Biochemist: The target is BOS complex subunit NOMO1-like, from Hylobates moloch: MGFSVIGRVLNGPEGDGVPEAVVTLNNQIKVKTKADGSFRLENITTGTYTIHAQKEHLYFETVTIKIAPNTPQLADIIATG

The starting nanobody, numbered sequentially along the chain, is: QVQLVESGGGSVQAGGSLRLSCAASGYTLSSYPVGWFRQAPGKEREGVAALYSSYGATYYADSVKGRFTVSLDNAKNTVYLQMNSLKPEDTALYYCAASRTRGFPGSRAKYYDYWGQGTQVTVSA

Structural biologist: The structures are computed, so every effect on binding is a prediction rather than a measurement.

Biochemist: The first candidate has proline in place of Gly56, in CDR2, and serine in place of Gly103, in CDR3. Gly56 hydrogen-bonds backbone to backbone with target Lys66; Gly103 grazes target Asp76 and Ile78. Does this affect binding at all?

Structural biologist: Yes, predicted binding weakens greatly, and no reliable pose emerges. Proline lacks an amide hydrogen and restricts the backbone, so it may disrupt the Lys66 pairing, though neither substitution is tested alone.

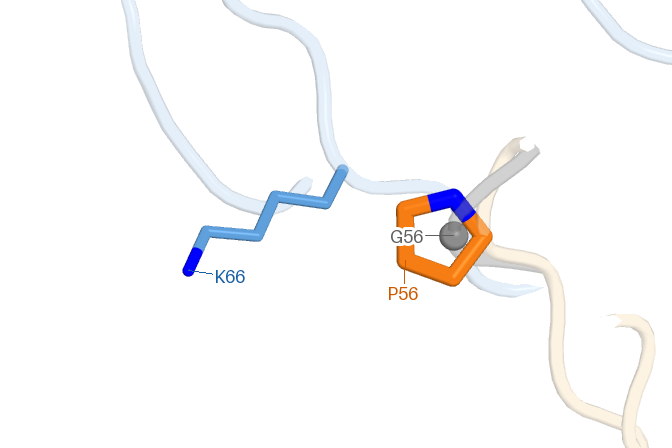
Proline in place of Gly56 near target Lys66, with the old side chain gray, the new one orange and target residues blue. In every panel, a dashed line is a polar contact in that particular model; only those that persist from model to model count as bonds in the text.

Biochemist: Next comes histidine in place of Arg102 and glutamate in place of Gly106, both in CDR3. Arg102 sits near the like-charged target Arg8; Gly106 brushes target Glu61. Stronger or weaker than the parent sequence?

Structural biologist: Much weaker in the prediction, with no dependable placement. Any relief near Arg8 may be outweighed by putting an acid beside Glu61.

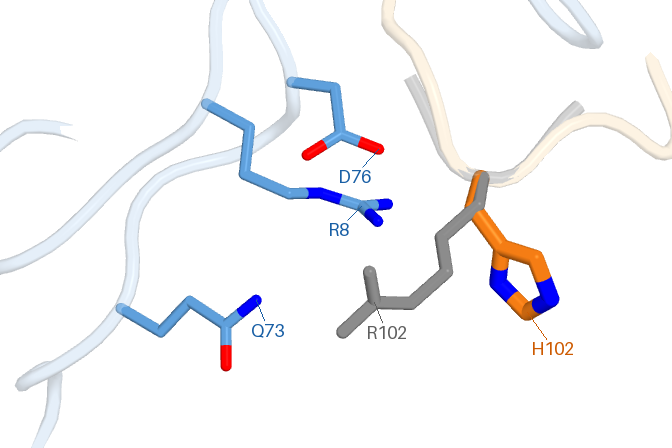
Histidine in place of Arg102, overlaid on the earlier pose, with target Arg8, Gln73 and Asp76.

Biochemist: Take leucine in place of Phe104 and aspartate in place of Arg108, in CDR3. Phe104 contacts target Val63 and pairs backbones with Asp76. Arg108 lies along target Ile78, Ala79 and Thr80, hydrogen-bonding to Ile78's backbone. Would you prefer this candidate?

Structural biologist: No, the parent sequence should bind far better. The complex is uncertain, but a short acid plausibly cannot replace arginine's reach and hydrogen-bond donors.

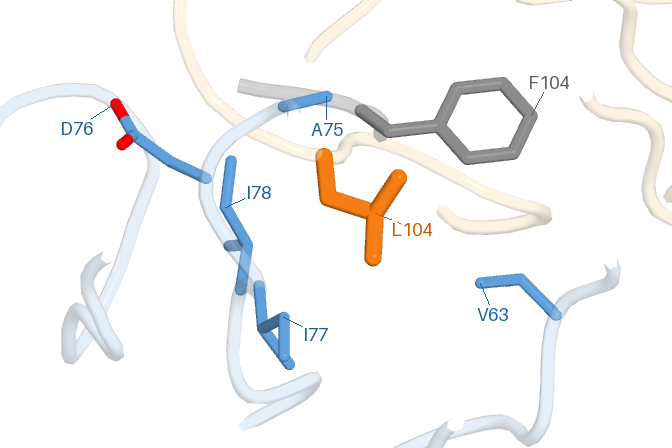
Leucine in place of Phe104, overlaid on the earlier pose, with target Val63, Asp76 and Ile77.

Biochemist: Evaluate tryptophan in place of Gly56, leucine in place of Thr58 and arginine in place of Tyr59. In CDR2, Gly56 and Thr58 pair backbones with target Lys66 and Thr64, while Tyr59 rests against target Glu61.

Structural biologist: It is predicted to outperform the parent sequence, and replaces it. Both backbone pairings survive. Trp56 adds packing against target Lys66 and Thr71, Leu58 against Thr64, and Arg59 forms a salt bridge with Glu61. Any of these could contribute. The binder's Arg108 also shifts its hydrogen bond to target Thr80.

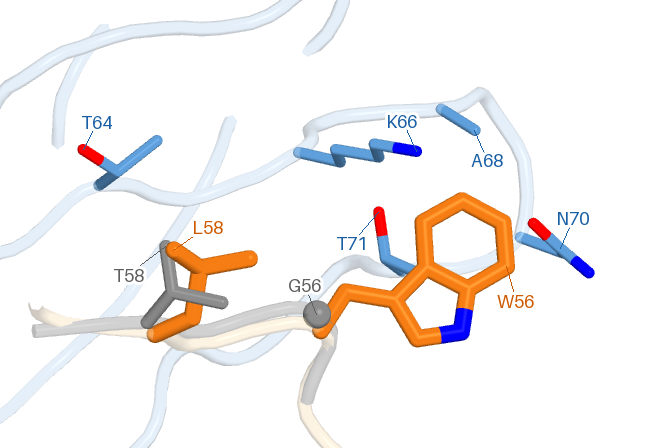
Tryptophan in place of Gly56 and leucine in place of Thr58, with target Thr64, Lys66 and Thr71.

Biochemist: Consider glycine in place of Tyr55, which covers target Gln73, Leu74 and Ala75, and phenylalanine in place of Arg108, which contacts target Thr80. Beneficial, detrimental or neutral?

Structural biologist: Strongly detrimental, as modelled. Gly55 abandons that patch and only skims target Lys66. Phe108 meets target Glu61 and Thr80 but loses the hydrogen bond. Both losses could matter.

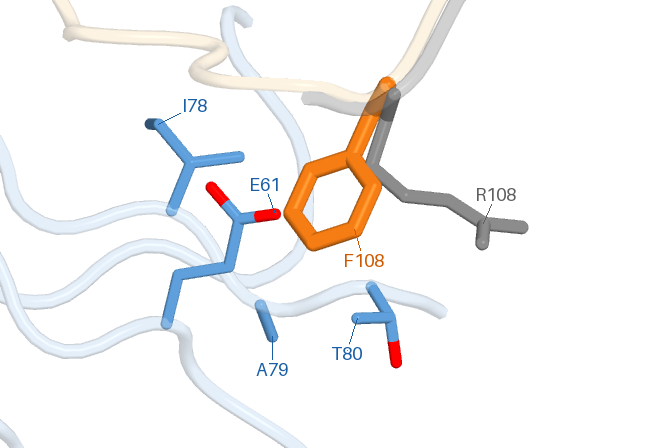
Phenylalanine in place of Arg108, with target Glu61 and Thr80.

Biochemist: Should arginine in place of Ser107 and proline in place of Tyr111 go into affinity maturation? In CDR3, Ser107 hydrogen-bonds to target Glu61 through backbone and side chain. Tyr111 lies against target Pro13 and Ile78 and bonds to Ala79's backbone.

Structural biologist: No; they seem to undermine predicted binding badly, leaving no credible pose. Arginine complements glutamate's charge but may be too long for serine's spot, and proline removes a broad aromatic surface.

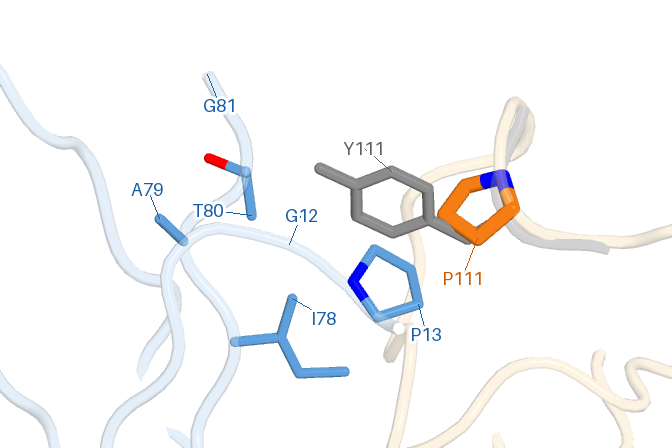
Proline in place of Tyr111, overlaid on the earlier pose, with target Pro13, Ile78 and Ala79.

Biochemist: Now leucine in place of Tyr55, asparagine in place of Gly103 and glutamate in place of Phe104. On the target, Tyr55 covers Gln73 through Ala75, Gly103 skims Asp76 and Ile78, and Phe104 contacts Val63 and Asp76's backbone. Any effect?

Structural biologist: Yes, computed binding falls sharply, without a trustworthy pose. I suspect Glu104, which would put a charge against a hydrophobic strand and near Asp76, but the others may share responsibility.

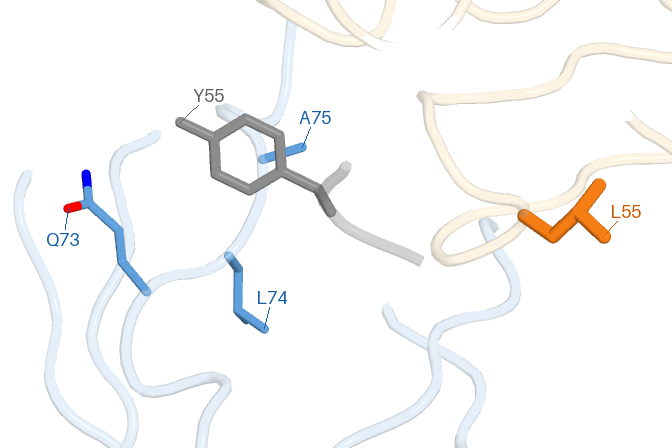
Leucine in place of Tyr55, overlaid on the earlier pose, with target Gln73, Leu74 and Ala75.

Biochemist: What about aspartate in place of Gly103, beside target Asp76 and Ile78, with glycine in place of Tyr111, which contacts target Pro13, Ile78 and Ala79? Stronger or weaker?

Structural biologist: Far weaker, the prediction says, and the binder's placement is unclear. Asp103 may repel target Asp76, while Gly111 gives up the ring and its hydroxyl.

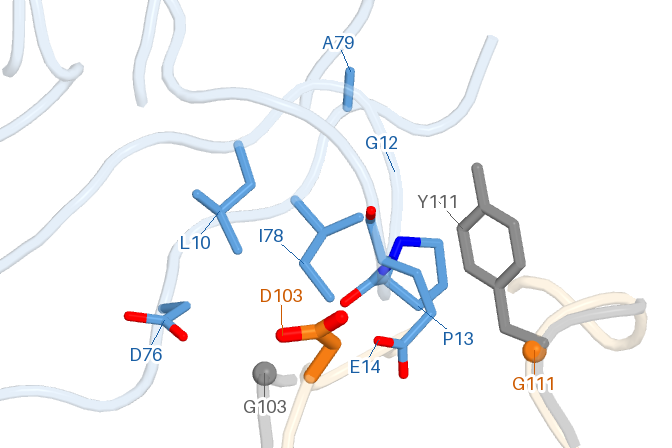
Aspartate in place of Gly103 and glycine in place of Tyr111, overlaid on the earlier pose, with target Pro13, Asp76 and Ile78.

Biochemist: Then serine in place of Leu58, which packs and pairs backbones with target Thr64, and lysine in place of Arg108, at target Thr80. Is this preferable to the parent sequence?

Structural biologist: No; neither is expected to bind better, so the parent stays. Ser58 loses the packing but keeps the backbone bond, which may matter more. Lys108 preserves arginine's packing and hydrogen bond at Thr80, suggesting either long, basic side chain serves.

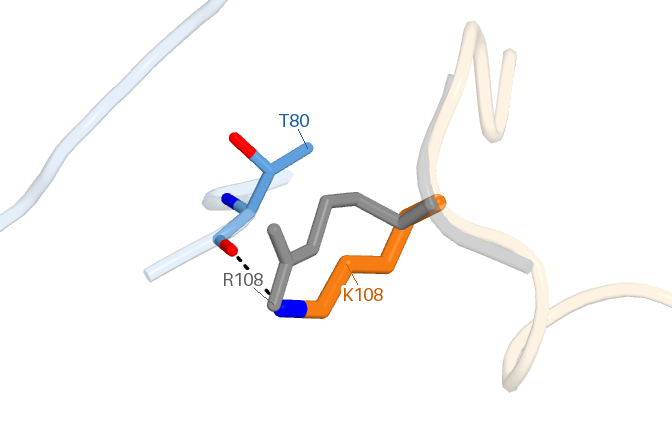
Lysine in place of Arg108, with target Thr80.

Biochemist: Assess serine in place of Tyr52, which touches target Ala75 from CDR2, and phenylalanine in place of Trp56, which contacts target Lys66 and Thr71.

Structural biologist: It probably binds far worse than the parent sequence, and no convincing pose is found. Phenylalanine remains aromatic, so losing Tyr52's ring looks the harsher change, though that is inference.

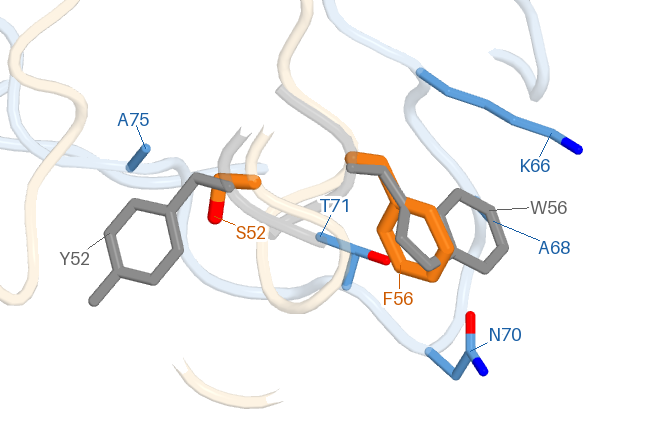
Serine in place of Tyr52 and phenylalanine in place of Trp56, with target Lys66, Thr71 and Ala75.

Biochemist: Take just aspartate in place of Trp56, which pairs backbones with target Lys66 and leans on both Lys66 and Thr71. Which label fits?

Structural biologist: Detrimental, by prediction. Asp56 keeps both Lys66 interactions but no longer reaches Thr71, which may be the cost in this setting. No salt bridge appears to compensate.

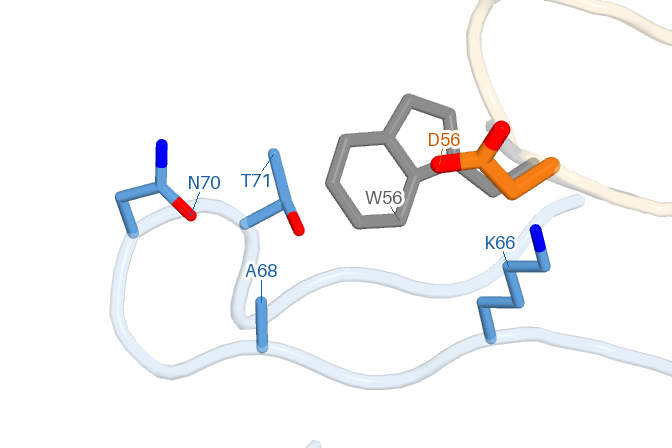
Aspartate in place of Trp56, with target Lys66 and Thr71.

Biochemist: Should we advance tryptophan in place of Leu58, against target Thr64, with histidine in place of Gly106, which hardly reaches target Glu61?

Structural biologist: Yes; they seem to boost modelled binding, giving a new parent sequence. Trp58 keeps the backbone bond and spans target Thr48 and Thr64, while His106 meets target Ile78. The binder's Arg102 now pairs backbones with target Asp76, and its Phe104 gains target Ile65 and Leu74. The larger rings plausibly improve the fit.

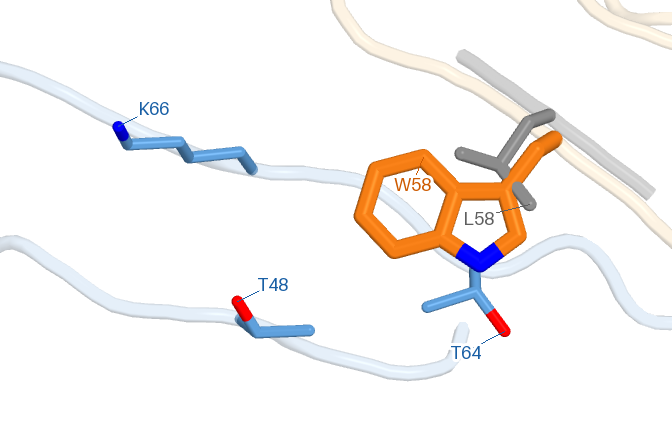
Tryptophan in place of Leu58, with target Thr48, Thr64 and Lys66.

Biochemist: Next is leucine in place of Phe104 and glycine in place of His106. Phe104 nestles among target Ile51, Val63, Ile65, Leu74, Ala75 and Ile77 and pairs backbones with Asp76; His106 touches target Ile78. Does binding change?

Structural biologist: Not really, it is predicted neutral, and the parent sequence stays. Leu104 retains only Val63, Gly106 loses Ile78, and the binder's Trp58 picks up target Lys66. The contacts don't explain why so much loss costs so little.

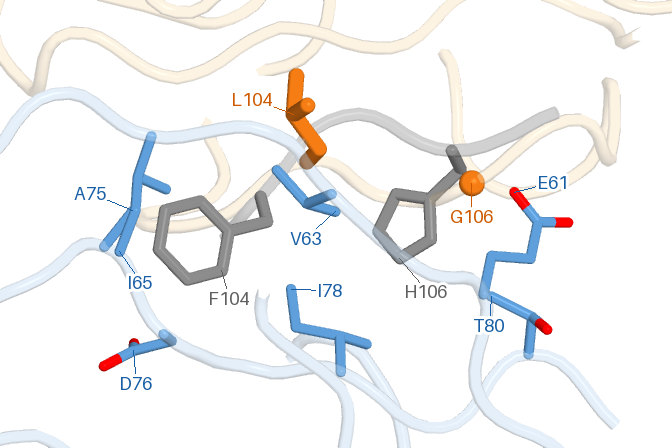
Leucine in place of Phe104 and glycine in place of His106, with target Glu61, Val63 and Ile78.

Biochemist: Now serine in place of Gly103, which grazes target Ala75, Asp76 and Ile78, with leucine in place of Phe104, in that same hydrophobic patch. Stronger or weaker?

Structural biologist: Stronger, as computed, and it becomes the parent sequence. Ser103 settles against target Ile78. Leu104 contacts target Val63, Ala75 and Ile77 and keeps the Asp76 bond. The binder's Ala57, Pro105 and Tyr111 gain target Ile65, Val63 and Gly12 respectively, although Tyr111 lets go of Ala79 and Thr80. The loop may seat better overall. Both substitutions appeared in earlier losing candidates, so their partners or surroundings probably mattered there.

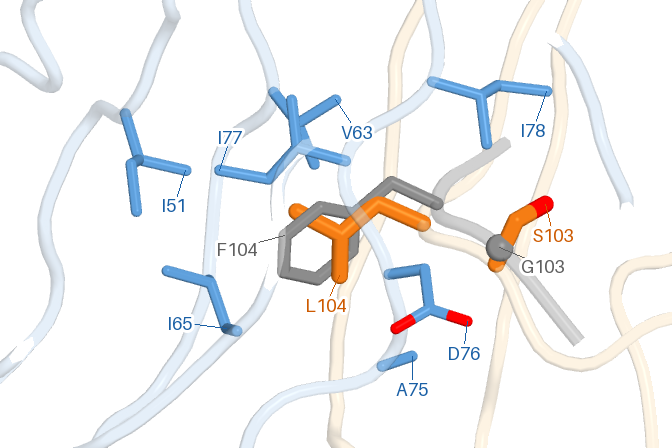
Serine in place of Gly103 and leucine in place of Phe104, with target Val63, Ala75, Ile77 and Ile78.

Biochemist: Would you favor phenylalanine in place of Tyr55 and valine in place of Thr101? Tyr55 covers target Gln73 through Ala75 and hydrogen-bonds to Gln73's backbone; Thr101, in CDR3, touches target Pro13 and Glu14.

Structural biologist: No; predicted binding is about equal, so the parent sequence stands. Phe55 keeps Leu74 and Ala75, and Val101 keeps Pro13. Contacts with target Gln73, Glu14 and Gly12 disappear, suggesting the remaining nonpolar packing matters more than either hydroxyl.

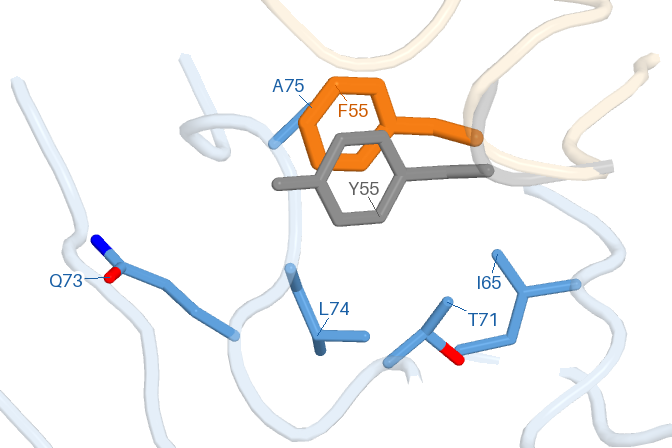
Phenylalanine in place of Tyr55, with target Gln73, Leu74 and Ala75.

Biochemist: Evaluate aspartate in place of Trp56 on this parent sequence, where Trp56 packs and pairs backbones with target Lys66 only.

Structural biologist: It is expected to outperform the parent, and is carried forward. Asp56 keeps both interactions. Tryptophan no longer reaches target Thr71, so removing it may now cost little, and an acid near lysine could help, though no salt bridge appears. The same substitution lost earlier, so context counts.

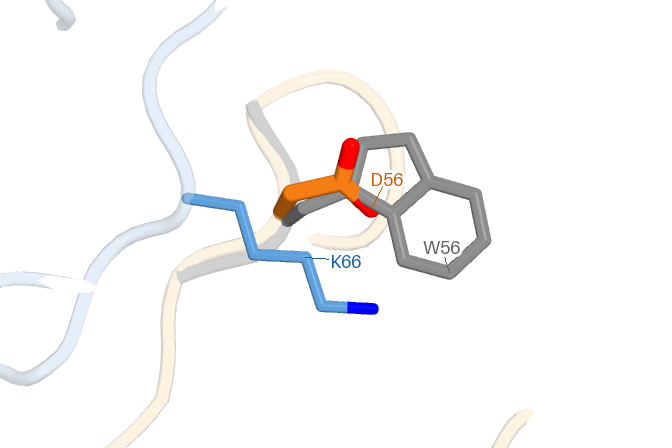
Aspartate in place of Trp56, with target Lys66.

Biochemist: Consider serine in place of Arg102, which pairs backbones with target Asp76, and glycine in place of His106, against target Ile78 and Thr80. Beneficial, detrimental or neutral?

Structural biologist: Severely detrimental in the model. Ser102 keeps its bond, but Gly106 loses both contacts. The binder's Arg59, Thr101 and Tyr111 lose packing on target Glu61, Glu14 and Gly12, although Tyr111 regains Thr80. Gly106 was tolerated earlier, so Ser102 or the changed surroundings may be responsible.

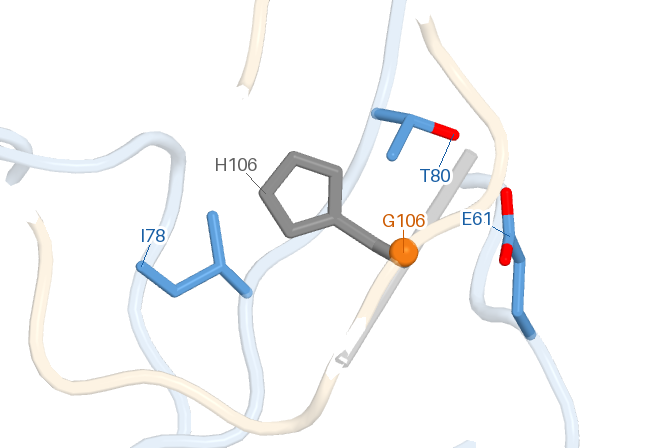
Glycine in place of His106, with target Glu61, Ile78 and Thr80.

Biochemist: Which design is best overall?

Structural biologist: The one carrying Asp56, Trp58, Arg59, Ser103, Leu104 and His106. It has a confidently modelled interface and is predicted to bind far better than the start: QVQLVESGGGSVQAGGSLRLSCAASGYTLSSYPVGWFRQAPGKEREGVAALYSSYDAWRYADSVKGRFTVSLDNAKNTVYLQMNSLKPEDTALYYCAASRTRSLPHSRAKYYDYWGQGTQVTVSA

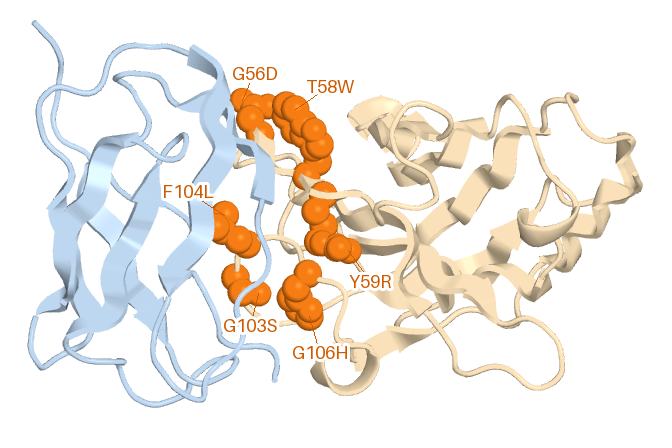
The final complex, with the target pale blue, the binder pale orange and side chains that differ from the start as orange spheres.

Biochemist: What does this target want from a binder?

Structural biologist: The predictions favor backbone pairing surrounded by close packing. In CDR2, binder positions 56 and 58 pair with target Lys66 and Thr64. Tryptophan suits 58, while the choice at 56 depends on its surroundings. They favor aromatics at 52 and 55 over target Ala75, and arginine at 59 facing target Glu61.

In CDR3, binder positions 102 and 104 pair with target Asp76. The predictions favor keeping Arg102, a small residue at 103, a hydrophobic one at 104 against target Val63, and histidine at 106 against target Ile78. They also favor Ser107 for target Glu61, arginine or lysine at 108 for target Thr80, and Tyr111 across target Pro13 and Ile78.

They disfavor proline at 56, stripping the rings from 52, 55 or 111, and acids at 103, 104, 106 or 108. Those warnings all come from combined substitutions, so each individual penalty remains an inference.